# Designing an antibody Fv against an anaerobic benzoate catabolism regulator

The target was the anaerobic benzoate catabolism transcriptional regulator of Phycisphaerae bacterium RAS1, possibly a single domain of it.

Target sequence: MAKKLPELQRDFGRRIRELRLRAGLTQKQLGDRCGKRYSMQRIGQVERGLTNCTLETITSLARGLRCEPIELFLFETTRSIGGVSLSDARLSDLWRALSEEKKQKLLRVLGELM

Starting Fv, numbered sequentially along each chain: VH: QVQLVQSGAEVKKPGSSVKVSCKASGGSFRLSFISWVRQAPGQGLEWMGGIIIVADRTNYAQKFQGRVTITADESTSTAYMELSSLRSEDTAVYYCARSDDDPDGFLAIWGQGTMVTVSS VL: DIQMTQSPSTLSASVGDRVTITCRASRDISKNLAWYQQKPGKAPKLLIYLASNLQSGVPSRFSGSGSGTEFTLTISSLQPDDFATYYCQQADRSPPWTFGGGTKVEIK

In silico complex, binder last:
Amino acid sequence: MAKKLPELQRDFGRRIRELRLRAGLTQKQLGDRCGKRYSMQRIGQVERGLTNCTLETITSLARGLRCEPIELFLFETTRSIGGVSLSDARLSDLWRALSEEKKQKLLRVLGELM
Amino acid sequence: QVQLVQSGAEVKKPGSSVKVSCKASGGSFRLSFISWVRQAPGQGLEWMGGIIIVADRTNYAQKFQGRVTITADESTSTAYMELSSLRSEDTAVYYCARSDDDPDGFLAIWGQGTMVTVSS
Amino acid sequence: DIQMTQSPSTLSASVGDRVTITCRASRDISKNLAWYQQKPGKAPKLLIYLASNLQSGVPSRFSGSGSGTEFTLTISSLQPDDFATYYCQQADRSPPWTFGGGTKVEIK
Repeated sequence: MAKKLPELQRDFGRRIRELRLRAGLTQKQLGDRCGKRYSMQRIGQVERGLTNCTLETITSLARGLRCEPIELFLFETTRSIGGVSLSDARLSDLWRALSEEKKQKLLRVLGELM
Repeated sequence: QVQLVQSGAEVKKPGSSVKVSCKASGGSFRLSFISWVRQAPGQGLEWMGGIIIVADRTNYAQKFQGRVTITADESTSTAYMELSSLRSEDTAVYYCARSDDDPDGFLAIWGQGTMVTVSS
Repeated sequence: DIQMTQSPSTLSASVGDRVTITCRASRDISKNLAWYQQKPGKAPKLLIYLASNLQSGVPSRFSGSGSGTEFTLTISSLQPDDFATYYCQQADRSPPWTFGGGTKVEIK
């Protein structure tokens, strides 16, 4: 069943925070990596689930976190689907195997669900 | 609302070790930075070390390097601080505390403290 | 390690007084400074982070200022609830994050 938008925003925010903490970054440092439009406050709002991110924001976050865009959607709640746990490395490999056309389609679908 | 609840008071002999627990409730434990701060009776606050839980990354103040070990158990949402080779000057209240958004040392949430008394 | 020097160590004041506590860092820490309040038998409470940002739930009579090596905590009109010990703490870049020696604010 599809998640409601506020719940999805919270899950996304938690995932961004996880990836940022693993990278040893402050919210300001991540914002700086994402570009001038990404203040510390904007990163904080994303992490608290207070914003509905555009596709542009999603790609900027992936670039700033130096990861594949699909990794931003590997919520704790979705990484154990059907009792099977998927590692970040395995999902990154699956992403790299997708054609560029399929990657762009997936990003559009994920952005619309956000 | 995040809350930190610590284990009870302990009385220890010199040369022994103590392990204080810090159980978190509310919020995401995995996405926490937990620090340990001590305070000897009538004295000031002293930062001992901390852990970024999701990264399993610890840092220790040089004064405690080699004697302190900080760990976390995500399954029980509990952080631990173990101090070895105890001396009488280690008699203090030991606090765990948590930063809000960043691993930056600004300690917004504190446990109640655990009194550790080291006496012969 | 960055040394934090707090002054005064003890301060006597009356209700309604303006109270100023100073903290000096041994090197430039930008605005990476916090202020804490502690009452006997209680855990410290964060008052101010990043030198001047008031923590949620802290009364507006508390304010902080400074940058670099010199910082102040000001209580504009001391209340009975404000008799406590105050600590500064640097959180510059990476640990260890050291505390000042404390300032005990006592009733005159």

All structures and binding outcomes here came from computation, not experiment.

## The heavy loops around target R17 and R22

Round 1 made heavy A55->I + heavy D100->S. A55 grazed target L21 and R22, and D100 grazed target R17. Carrying these mutations, the binder was predicted to bind worse than the parent, the starting Fv. No reliable pose emerged, and the slight original contacts did not explain the loss.

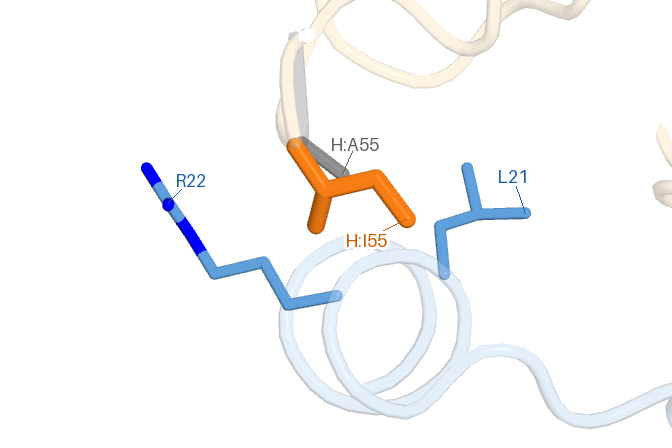
Heavy A55->I overlaid on the parent's pose near target L21 and R22, with the old side chain gray, the new one orange and target residues blue. The close-ups each come from a single predicted structure, whose polar contacts are dashed; the discussion ignores those that don't recur across predictions.

Round 2 tried heavy R57->I + heavy D101->F. R57 hydrogen-bonded to the backbone of target R22, and D101's backbone to target R17. With this pair, predicted binding suffered. The pose was uncertain, but isoleucine could not have supplied arginine's side-chain hydrogen bond.

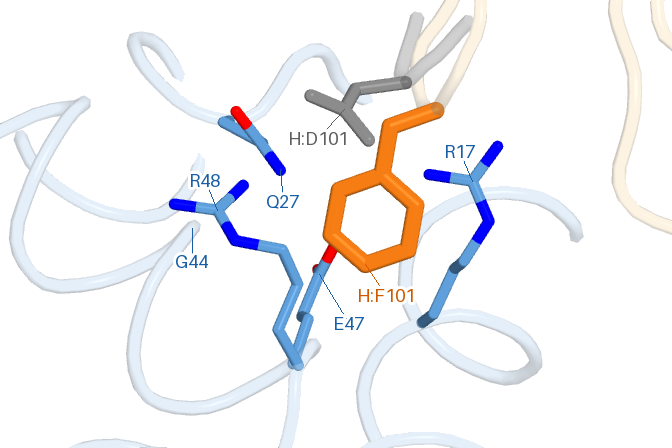
Heavy D101->F with target R17, Q27 and R48.

Round 3 made heavy L31->T + heavy D101->N. L31 lay against target R14 and E18, and both heavy residues made backbone hydrogen bonds to target R17. Given these mutations, the binder was expected to bind worse. Its placement was unresolved; less nonpolar surface at 31 or the missing charge at 101 may have mattered.

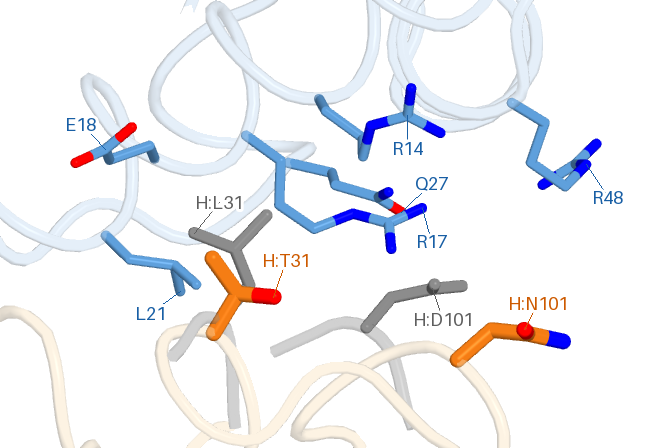
Heavy L31->T + heavy D101->N with target R14, R17 and E18.

Round 4 combined heavy V54->A + heavy D101->G. V54 rested on target E18, L21 and R22, its backbone bonding to R22, while D101 held target R17. The variant's computed binding fell below the parent's. No dependable pose resulted; alanine perhaps filled too little space, or glycine loosened CDR-H3.

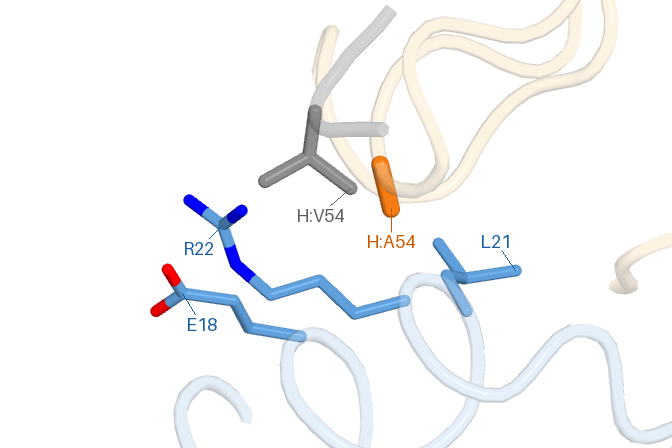
Heavy V54->A overlaid on the parent's pose by target E18, L21 and R22.

Round 5 made heavy R30->S + heavy V54->I. R30 formed a salt bridge with target E18, despite the like charges of target R22 and R79 nearby; V54 covered E18, L21 and R22. Here, modelled binding declined. The pose was again unsettled, and losing the bridge or altering valine's fit could each have been responsible.

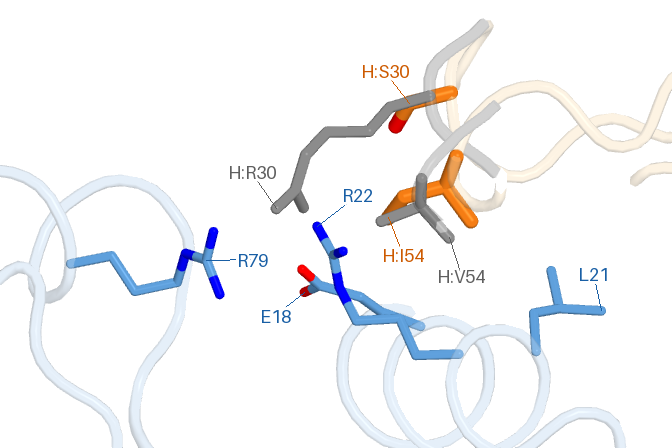
Heavy R30->S + heavy V54->I with target E18, L21, R22 and R79.

## CDR-H1 and the third loops of both chains

Round 6 tried heavy F33->I + light S94->L. Neither original residue touched the target consistently. Given this pair, the binder was expected to bind far better, and it became the parent. I33 brushed target L21, while L94 settled against the target's G24, L25 and T26 loop. Leucine plausibly buried surface that serine was too small to reach, though neither mutation was tested alone.

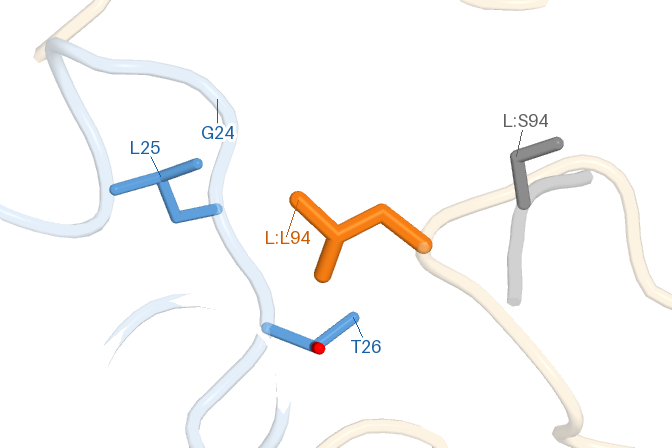
Light S94->L at target G24, L25 and T26, with the old binder overlaid on the new pose.

Round 7 made heavy L31->S + heavy A55->M. L31 leaned on target R14, R17 and E18 and kept its backbone bond to R17; A55 skimmed target L21 and R22. Carrying both, the binder was greatly impaired in predicted binding. No trustworthy pose was found. Serine may have left the arginines' aliphatic stems uncovered, or methionine may have crowded the helix.

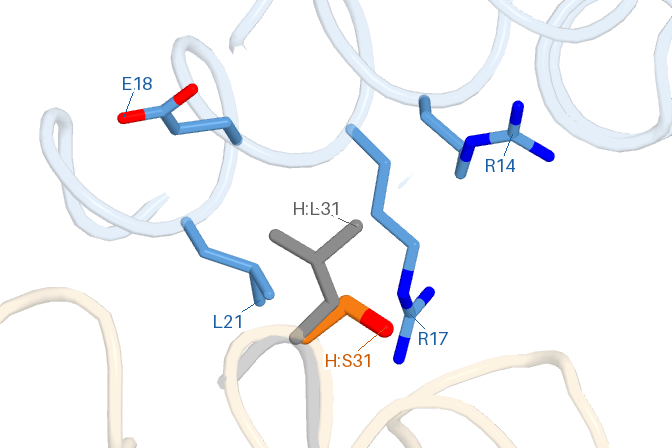
Heavy L31->S overlaid on the parent's pose by target R14, R17 and E18.

Round 8 paired heavy D100->M + light P95->L, neither of which had a lasting target contact in the parent. With these, computed binding improved greatly, and the variant became the parent. The new side chains made no steady contact either. Elsewhere, heavy D101 gained packing and a salt bridge with target R17, and heavy A55 closed onto target R22, while heavy D102 lost a hydrogen bond to target Q27. The benefit was probably indirect, perhaps through loop shape.

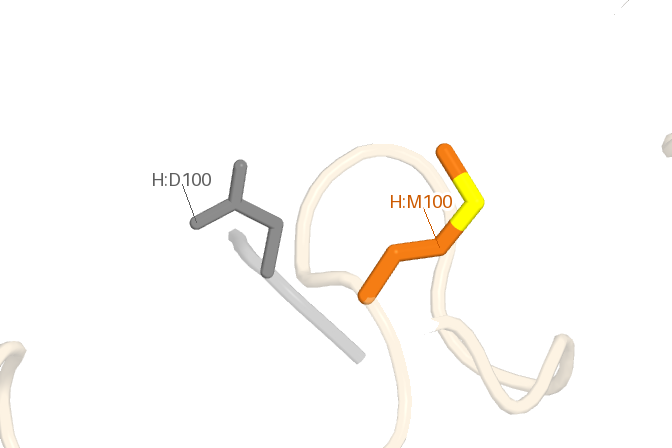
Heavy D100->M, with no target residue close enough to draw.

Round 9 made heavy D102->Y + heavy P103->Y. D102 lay against target G44 and R48 and salt-bridged R48; P103 rested on target M40. Given two tyrosines, the binder was expected to bind far worse. It had no credible pose. The lost charge, added bulk or missing proline constraint could all have contributed.

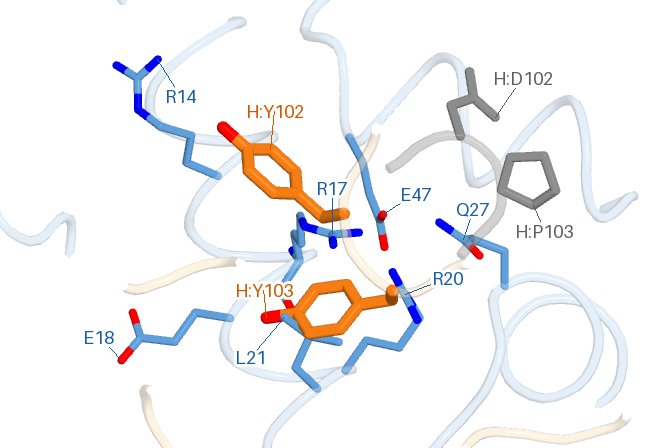
Heavy D102->Y + heavy P103->Y overlaid on the parent's pose, with target R17, R20, Q27 and E47.

## The target helix from R14 to R22

Round 10 tried heavy R30->S + heavy I33->T. R30 now bridged target E18 and E76, and I33 sat against target L21. So mutated, the binder fell far below the parent in predicted binding. Neither replacement held a contact. Heavy L31 picked up target L21, but heavy P103 left target M40, and light L94 left target L25 and T26. Removing both a charged and a hydrophobic anchor apparently loosened the wider interface.

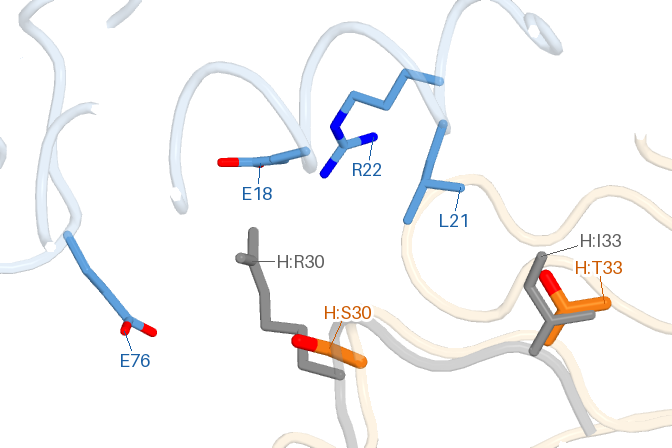
Heavy R30->S + heavy I33->T with target E18, L21 and E76.

Round 11 made heavy A55->Y + heavy P103->T. A55 touched target R22, and P103 target M40. For this pair, modelled binding suffered badly. Y55 spread over target E18, L21 and R22 and hydrogen-bonded to E18's backbone, but heavy V54 lost its packing and backbone bond to R22. T103 only grazed target Q27. Tyrosine's new contacts may have come at its neighbor's expense, while threonine gave up M40.

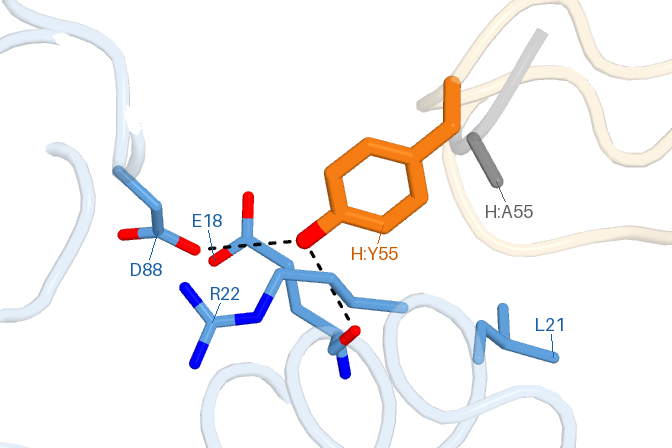
Heavy A55->Y with target E18, L21 and R22.

Round 12 combined heavy R30->N + heavy L31->E. R30 paired with target E18 and E76, while L31 covered target R14, R17 and E18. Given these changes, the binder was expected to bind far worse. N30 made no stable contact, E31 kept only the backbone bond to R17, and heavy P103 lost target M40. Even beside two arginines, glutamate seemed a poor substitute for nonpolar packing, though the missing salt bridges might also explain the drop.

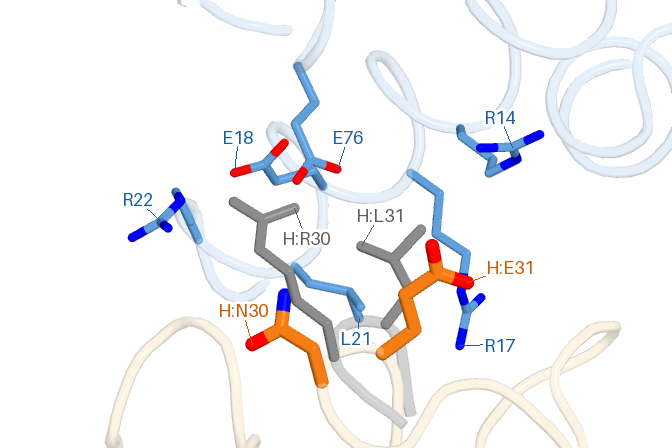
Heavy R30->N + heavy L31->E with target R14, R17, E18 and E76.

## Target R48 and the G24–T26 loop

Round 13 made heavy D102->N + light L94->Y. D102 contacted target G44 and salt-bridged R48; L94 nestled against target L21, G24, L25 and T26. Carrying the pair, the binder was predicted to be much weaker than the parent. The pose shifted: N102 touched R48 without a salt bridge, and Y94 kept only L25 and T26. Heavy I33 and A55 lost their packing, and heavy D101 its backbone bond to target R17. Lost charge or aromatic bulk may have moved the binder.

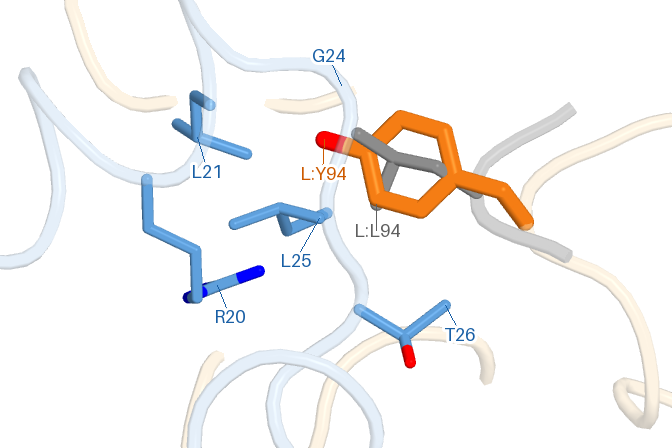
Light L94->Y with target L21, G24, L25 and T26.

Round 14 tried heavy A55->T + heavy D102->S. A55 met target R22, and D102 met target G44 and R48. With these, computed binding dropped sharply. No firm pose emerged. As in rounds 9 and 13, position 102 had lost its charge, though enlarging 55 could also have hurt.

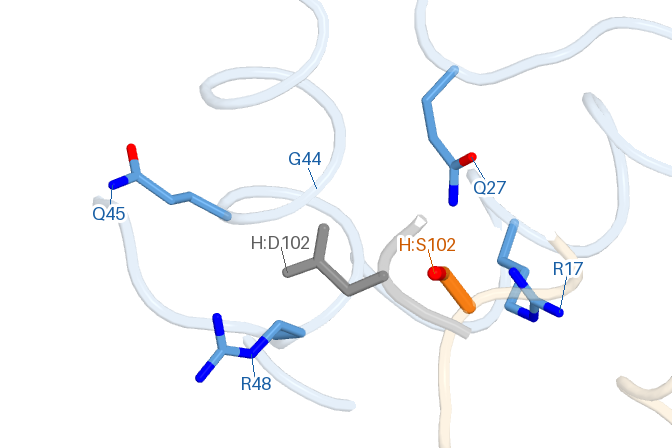
Heavy D102->S overlaid on the parent's pose by target G44 and R48.

## What the target wants

The best design came from round 8 and carried heavy F33->I + heavy D100->M + light S94->L + light P95->L. It had a confidently modelled interface and was predicted to bind far better than the starting Fv.

Final Fv: VH: QVQLVQSGAEVKKPGSSVKVSCKASGGSFRLSIISWVRQAPGQGLEWMGGIIIVADRTNYAQKFQGRVTITADESTSTAYMELSSLRSEDTAVYYCARSMDDPDGFLAIWGQGTMVTVSS VL: DIQMTQSPSTLSASVGDRVTITCRASRDISKNLAWYQQKPGKAPKLLIYLASNLQSGVPSRFSGSGSGTEFTLTISSLQPDDFATYYCQQADRLLPWTFGGGTKVEIK

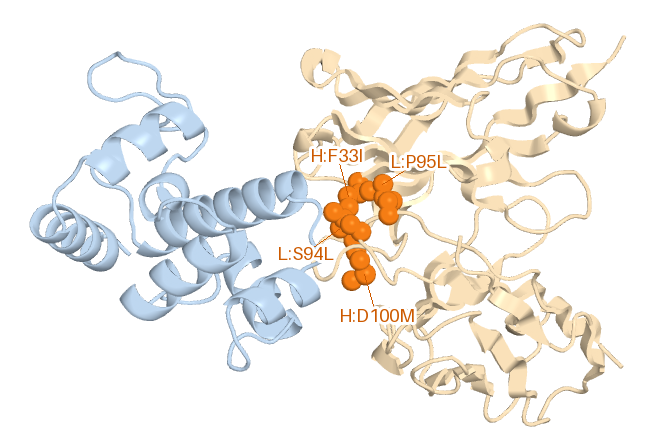
The final complex, target pale blue and binder pale orange, with side chains that differ from the start as orange spheres.

Mutations always came in pairs, so individual preferences remain inferences. The predictions favored aliphatic side chains along the target's helix and adjoining loop: heavy L31 over R14, R17 and E18; heavy I33, I52 and V54 around L21; a small heavy A55 beside R22; and light L94 across L21 and G24–T26.

They also favored complementary charges: heavy R30 facing target E18 and E76, heavy D101 facing R17, heavy D102 facing R48, and the never-mutated heavy D104 facing R17 and R20. Heavy P103 and light L50 covered target M40, while heavy M100 and light L95 were favored together without steady contacts of their own.

The predictions argued against removing those charges, putting polar residues at heavy 31 or 33, resizing heavy V54, enlarging heavy A55, replacing heavy P103, or placing tyrosine at light 94.